Mutating a minibinder against a Luteibacter OmpR family regulator

The binder covered a patch of helices and neighbouring loops on a DNA-binding response regulator of the OmpR family from Luteibacter. Methionines and leucines made up the nonpolar middle of this surface. Around them lay charged residues, mostly acidic, and a loop carrying lysine, proline and tyrosine.

Target sequence: MSVSERILEGRSVLLLEDEEMLAMLLEDRLVDAGATVVHVFGKVRDALSFLGSNGVDLAIVDVNVAGEAGELVGEVLADKGIPFVFSSGYDESGMDERWRNWPALRKPYGSSELTVALRQLVEGRPPAPLT

Starting minibinder, 94 residues: GLTREEARDLALDLFFELFPELGERGSGAARELAARAYDRLVDREPDFAEGVPDLVERADPEPQELSPALREVYDPDPEEFMIVALRYLARRAR

Co-folded model of the target and the binder:
């Protein structure tokens, strides 16, 4: 994959992930894709606090973050119209039914899968949750 | 001071303290991969090498097993994994 494909050029990203090395790996990949800033949170409460006063252009949201439901962050992002994907170690088992068709990256995912998901977020509209 | 090769060897020793299972084979193949990853990291971030003496002095890696998520990163791209791990060690030493 070419590092020169900077699909995130000029964009800010929120990353909700509690495994520190994985978060650093993902942050590096996002910066290589052109992200101007990546806001990394390991706890749902911190991400929610940030979104209460700030915006981002897109997000990657781990479904289970240190035992908390990342879906709460997804609710705020959807309400703000911010495109995002869930990052999940399982299928959508255990997720609220309203997210059944929401885009998700199944852990473990590689650079190619991440790039495809990011391109879709940049070029497309987020689907509405099933509410 | 340290030569470039000595700094690299010390950084690699820290990596294998962090992930001992990756060095248990004894074949040297993992160490050769780690050396290439280190060289790539230094090519992109020349200041990393200058910080290795401080890293060695201050790092206190807690040995860990690869989680399933980290193993699935390591298996297809061990050099990228090792670069991230070296940055992780440097970050924690500060």
């Amino acid at each position: 994959m070419s590092v020169s494909e900077r699909i995130l050029e000029g964009r800010s990203v929120l990353l909700l992930e509690d495994e520190e090395m994985l978060a650093m790996l993902l942050e590096d990949r996002l910066v290589d894709a052109g992200a101007t800033v990546v806001h990394v949170f390991g706890k749902v409460r911190d991400a929610l606090s940030f979104l209460g006063s700030n915006g981002v252009d897109l997000a990657i949201v781990d479904v289970n973050v240190a035992g908390e439901a990342g879906e709460l962050v997804g609710e705020v992002l959807a309400d703000k119209g911010i495109p995002f994907v869930f990052s999940s170690g399982y299928d959508e088992s255990g997720m609220d039914e309203r997210w059944r068709n929401w885009p998700a990256l199944r852990k473990p995912y590689g650079s190619s899968e991440l790039t495809v998901a990011l391109r879709q977020l940049v070029e497309g509209r987020p689907p509405a949750p099933l509410t | 001071g340290l030569t470039r090769e000595e700094a690299r060897d010390l950084a690699l020793d820290l990596f294998f303290e962090l992930f001992p299972e990756l060095g248990e084979r004894g074949s040297g193949a993992a160490r050769e991969l780690a050396a290439r990853a280190y060289d790539r990291l230094v090519d992109r971030e020349p200041d990393f090498a200058e910080g290795v003496p401080d890293l060695v002095e201050r790092a206190d890696p807690e040995p860990q097993e690869l989680s399933p998520a980290l193993r699935e990163v390591y298996d297809p791209d061990p050099e990228e994994f090792m670069i991230v791990a070296l940055r992780y060690l440097a970050r924690r030493a500060r």

At the start, binder helix 5 lay across target M21, M24 and L25 and made salt bridges to target E20 and D28, while helix 4 reached target L22 and P108. Each variant was made from the best design so far, and all mutations were in the binder. The structures and binding effects described here were computed, not measured, and it would take experiments to confirm them.

1. E72R/E80F/Y88H changed both interface helices. Binder E72 had rested on target P108, E80 had sat near the like charge of target D28, and Y88 had covered target E20, M21 and M24. The modelled interaction got weaker, and the starting design was kept. The variant could not be placed reliably on the target, so its contacts were unknown. Histidine may have covered the methionines less well than tyrosine, but any of the three mutations could have been responsible.

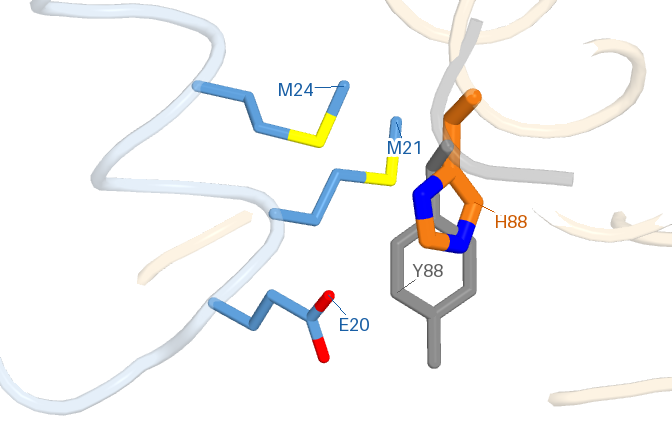
Binder Y88H beside target E20, M21 and M24, with the old side chain in gray, the new one in orange and target residues in blue. Only one of the repeated predictions is pictured each time, with dashes for its possible hydrogen bonds; the text follows the consensus of the predictions, so the two can differ.

2. In S67V/E80Q/V84L, the residues replaced were a loop serine hydrogen-bonded to target E19, the glutamate near target D28, and a helix 5 valine against target M24 and L25. Together the mutations were predicted to destabilize the complex, and they were dropped. No dependable binding geometry emerged. Valine could not supply the serine's hydroxyl, and leucine may have crowded the target helix, though neither effect was tested alone.

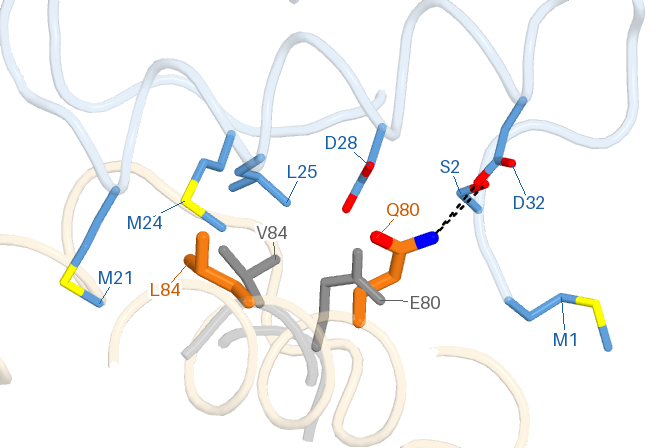
Binder V84L and E80Q, with target residues including M21, M24, L25 and D28.

3. Y88R altered only the helix 5 tyrosine lying over target E20, M21 and M24. The result was a weaker modelled interaction, so the tyrosine stayed. Arginine might in principle have paired with target E20, but the prediction settled on no clear arrangement. The likely inference was that a broad aromatic ring suited the methionines better than a flexible, charged side chain, which also fitted the variant carrying the smaller, more polar histidine.

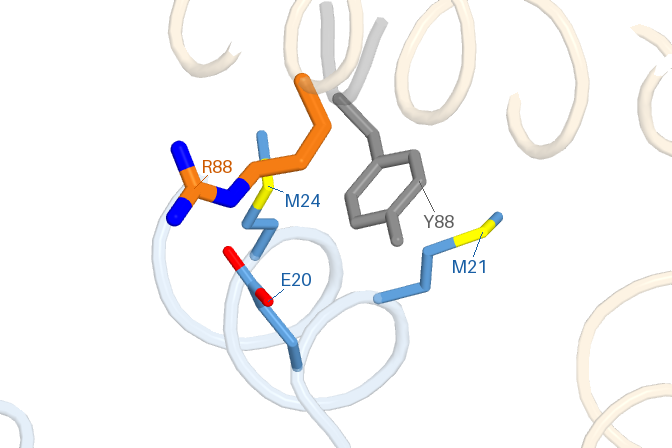
Binder Y88R laid onto the earlier design's pose, near target E20, M21 and M24.

4. E80D/F81L shortened the acid near target D28 and replaced the adjacent helix 5 phenylalanine, which had touched target M21. This pair was predicted to destabilize the complex and was not kept. Where the variant would sit was uncertain. Aspartate retained the negative charge with less reach, and leucine offered less nonpolar surface than phenylalanine, so either could have cost something.

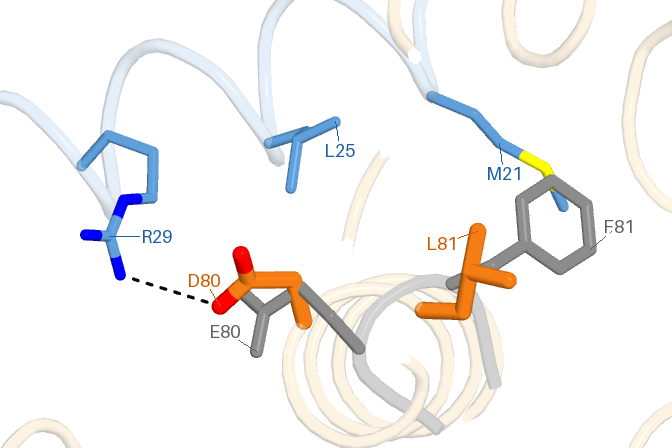
Binder E80D and F81L with target M21, L25 and R29.

5. E72V/A85E removed an acid from helix 4, where it had met target P108, and added one to helix 5, where alanine had lain against target M21. The modelled interaction became weaker, leaving the starting design in place. There was no trustworthy structure to inspect. Pressing a larger, charged side chain against methionine was a plausible cause, since burying a carboxylate strips away its water, but the valine's share was unknown.

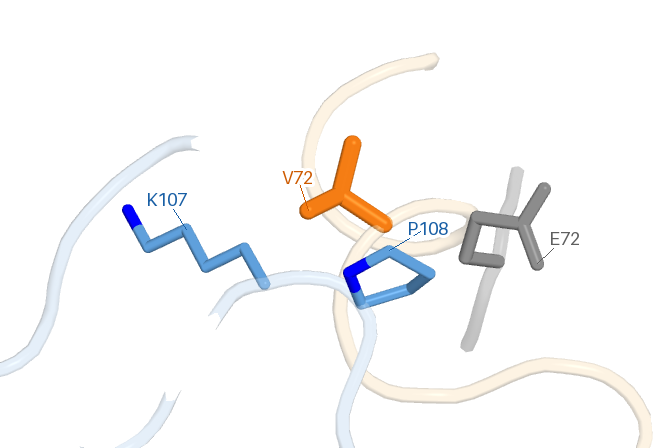
Binder E72V next to target K107 and P108.

6. E72A trimmed the helix 4 glutamate on target P108 to a methyl group. The modelled interaction got stronger, and this became the best design so far. Alanine still touched target P108, although binder L70 lost its contact with target E19. The proline apparently needed only a small nonpolar partner, and alanine's preference for helices may also have helped. Arginine and valine had been tried here only alongside other mutations, so those variants did not establish a size limit.

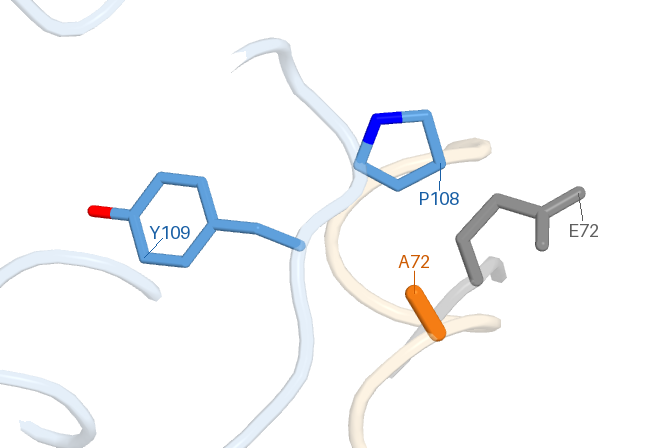
Binder E72A next to target P108 and Y109.

7. On the E72A background, F19L/R87Y replaced a binder loop phenylalanine touching target M21 and the helix 5 arginine salt-bridged to target D28. The pair was predicted to destabilize the complex greatly and was discarded. With the binder's position unresolved, the explanation rested on chemistry. Tyrosine could not replace the charge pairing, and leucine may have reached the methionine less well.

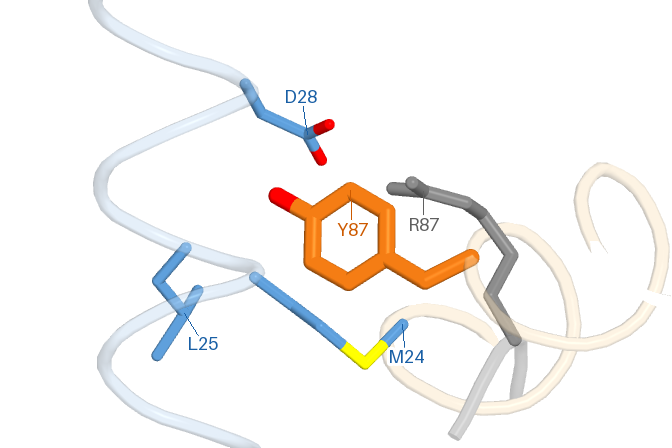
Binder R87Y superimposed on the earlier design's pose, with target M24, L25 and D28.

8. R91F exchanged a helix 5 arginine that, in the best design so far, paired with target E20 and leaned on target M24. The modelled interaction stayed about the same, and the arginine was retained. Phenylalanine made no consistent contact with the target. This suggested that the salt bridge contributed little overall, as often happens at the edge of an interface, where water competes for both charges.

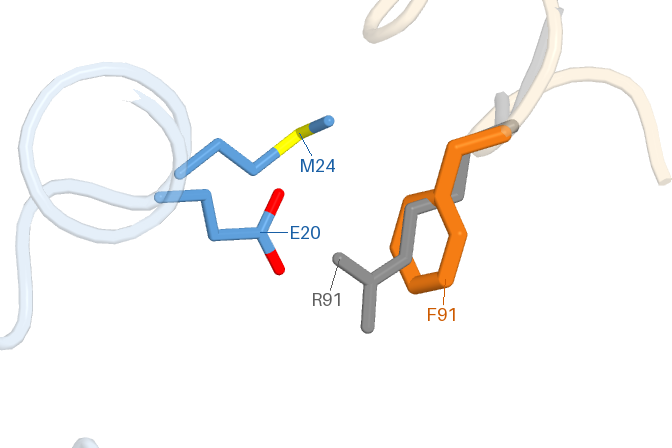
Binder R91F with target E20 and M24.

9. A72P/V73E changed neighbours in helix 4, the alanine on target P108 and the valine against target L25 and R29. The modelled interaction weakened, and neither mutation went forward. No reliable placement showed whether the glutamate could pair with target R29. Proline may have distorted the helix, or the new charge may have been poorly tolerated beside target L25.

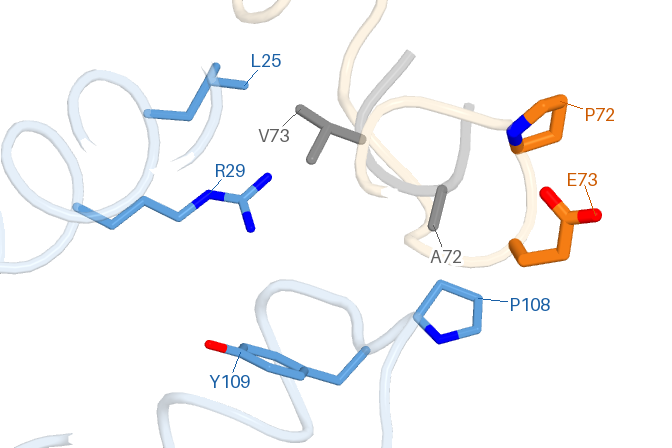
Binder V73E and A72P laid onto the earlier design's pose, with target L25, R29, P108 and Y109.

10. L70K/R87Y replaced the helix 4 leucine on target M21 along with the arginine paired with target D28. A much weaker modelled interaction followed, and the variant was set aside. Its contacts could not be assigned with any confidence. Both variants containing R87Y had now fared very badly, which pointed toward the lost salt bridge without isolating it. Putting a charged lysine against the nonpolar patch could have been just as costly.

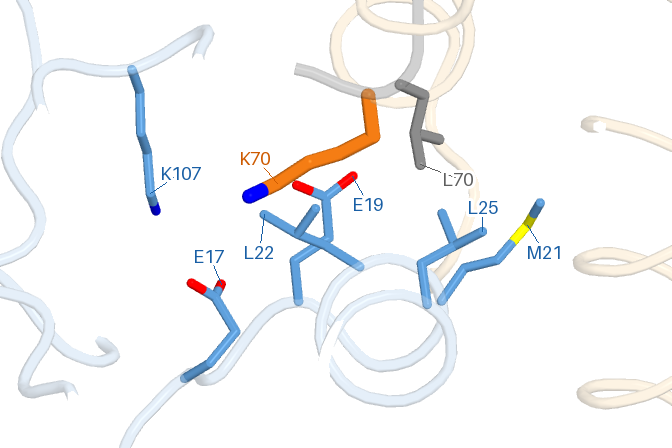
Binder L70K overlaid on the earlier design's pose, with target residues including E19, M21, L22 and L25.

11. F19L/L70Q/R91Y altered binder F19 and L70, both on target M21, and the arginine that met target E20 and M24. The combination was predicted to destabilize the complex severely and was not kept. It gave no well-defined bound structure. Because an aromatic residue at binder position 91 had been tolerated in variant 8, poorer nonpolar cover of target M21 seemed the likelier cause.

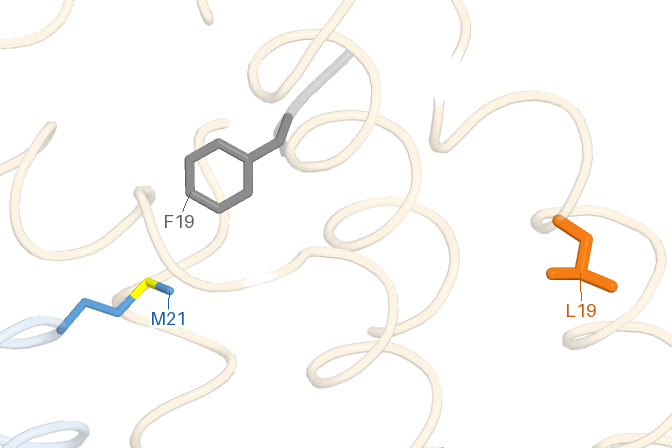
Binder F19L laid onto the earlier design's pose, beside target M21.

12. P76M replaced a helix 4 proline that had made no lasting contact with the target. The mutation was predicted to stabilize the complex, and it joined E72A in the best design so far. Methionine reached target P108 and Y109, while binder V84 lost contact with target M24. The long, flexible side chain probably helped by fitting against the two rings and extending the interface along the target loop. Removing proline may also have eased the local backbone.

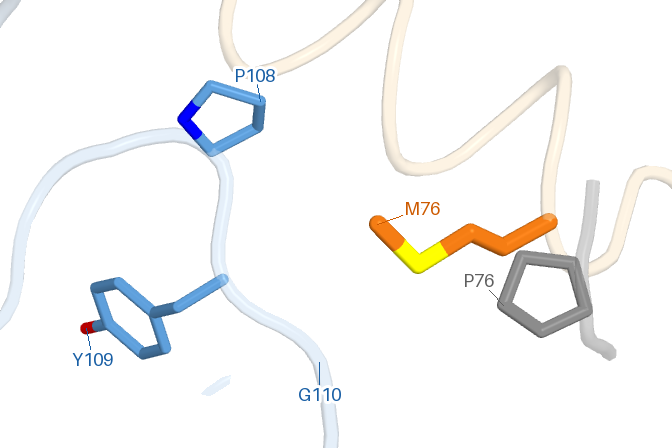
Binder P76M with target P108, Y109 and G110.

13. A69V/V73T changed two helix 4 residues. By then the alanine only grazed target E19, L22 and K107, while the valine rested on target L25. The modelled interaction grew stronger, and both mutations were carried forward. Binder V69 now lay against target K107, and T73 just brushed target L22, L25 and P108. Binder V84 regained target M24, but S67 lost its hydrogen bond to target E19, and L70 came away from target M21 and L22. Packing against the lysine's hydrocarbon stem may have helped, although these mixed changes did not clearly explain the gain.

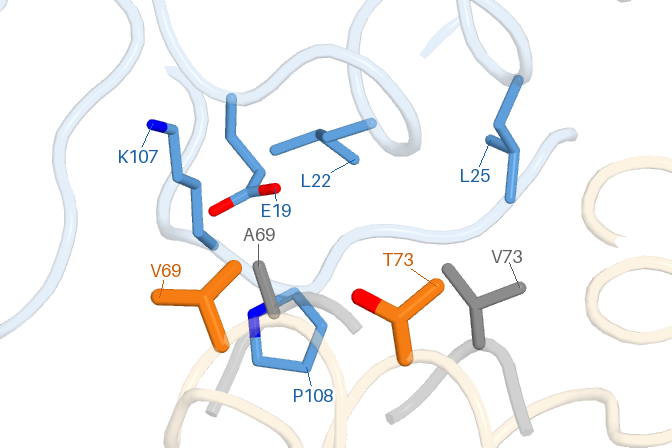
Binder A69V and V73T among target E19, L22, L25, K107 and P108.

14. F81D put aspartate in place of the helix 5 phenylalanine on target M21. The modelled interaction got far weaker, so the phenylalanine stayed. Aspartate only skimmed target L25, and the binder shifted, with its L70 leaving target E19 and its M76 leaving target P108 and Y109. A short, charged group was probably a poor match for this nonpolar surface, and the losses along helix 4 suggested that the ring had also helped to seat the binder.

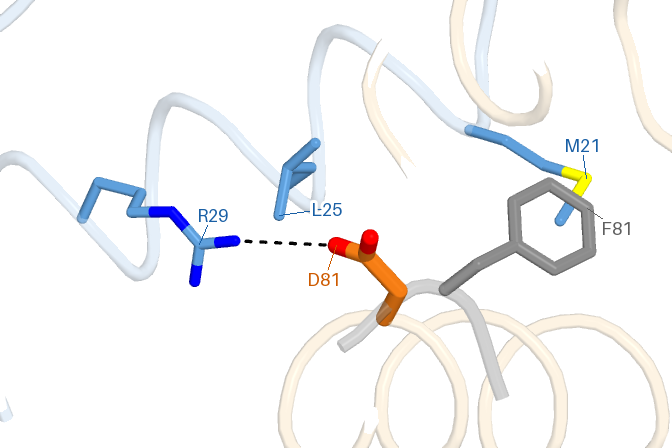
Binder F81D with target M21, L25 and R29.

15. E45D/Q64I/D75E changed two loop residues and, at position 75, a helix 4 residue, none of them in regular contact with the target. The set was predicted to stabilize the complex and became the best design so far. The new side chains made no persistent target contact either. Elsewhere, binder L70 recovered target M21 and L22, R87 gained contact with target M24, and R92 lost its salt bridge to target E20. An indirect adjustment of the binder's shape was possible, but no single mutation could be credited.

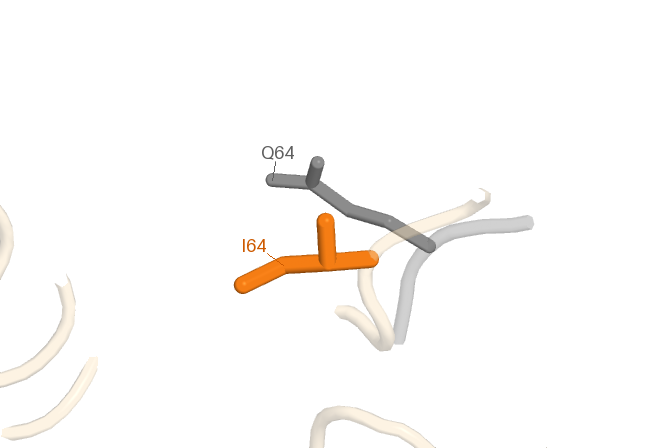
Binder Q64I, with no target residue close enough to be drawn.

16. M76Y/E80N/R87Q replaced the methionine on target P108 and Y109 and two charged helix 5 residues. At this stage binder E80 touched target L25 and paired with target R29, while binder R87 touched target M24 and paired with target D28. The modelled interaction became much weaker, and the variant was dropped. Tyrosine kept only target P108, and asparagine and glutamine made just glancing contact with target L25 and M24, respectively. A new salt bridge from binder R44 to target D28 and a contact from binder F81 to target L25 did not compensate. Losing the helix 5 charge pairs was a likely cause, though the lost contact with target Y109 may also have mattered.

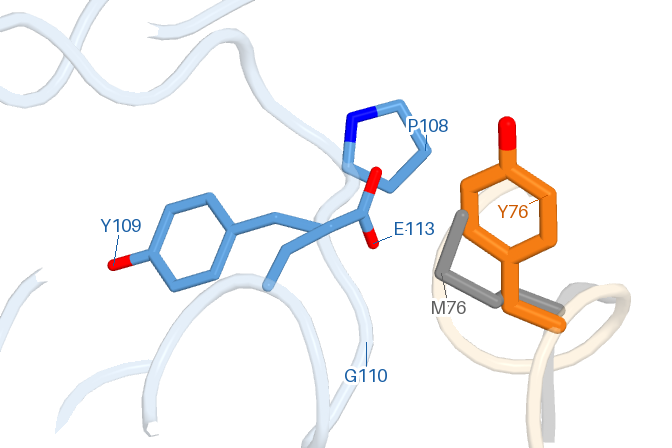
Binder M76Y with target P108, Y109, G110 and E113.

The best design overall was variant 15, which carried E45D/Q64I/A69V/E72A/V73T/D75E/P76M. Its modelled interaction was far stronger than that of the starting design, and its interface was predicted with confidence. In that model, binder S67 again formed a hydrogen bond to target E19, and binder R44 paired with target D32.

Final sequence: GLTREEARDLALDLFFELFPELGERGSGAARELAARAYDRLVDRDPDFAEGVPDLVERADPEPIELSPVLRATYEMDPEEFMIVALRYLARRAR

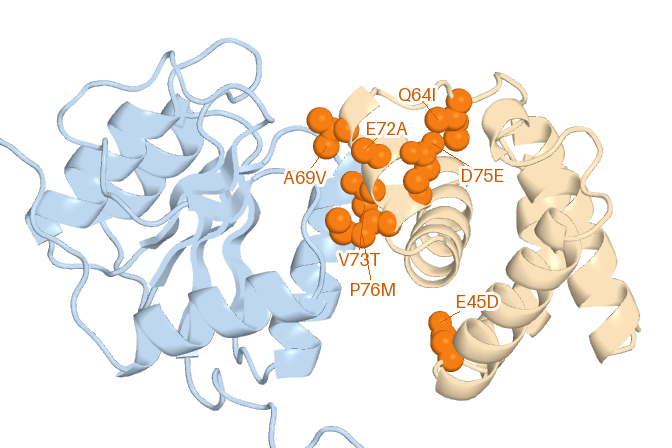
The whole final complex, with the target in pale blue, the binder in pale orange and the side chains that differ from the start as orange spheres.

For this target, the predictions favored nonpolar cover over M21, L22, M24 and L25, supplied by binder F19, L70, V84 and Y88. Single mutations supported keeping the aromatic residues at binder positions 88 and 81, even though F81 was not among the final direct contacts. Along the target's K107 to Y109 loop, the favored binder residues were a small alanine at 72 and a flexible methionine at 76, each supported individually, and valine at 69, which arrived together with threonine at 73.

Around the rim, the predictions favored complementary charges, chiefly binder R87 against target D28 and binder E80 against target R29. Every variant that changed either fared worse, although neither was mutated alone, whereas binder R91 gave up its salt bridge with little predicted effect. The changes to avoid, on these predictions, were removing the charge pairs at 80 and 87 and placing new charges against the methionine and leucine patch, most clearly at binder positions 81 and 88 and possibly also at 70, 73 and 85.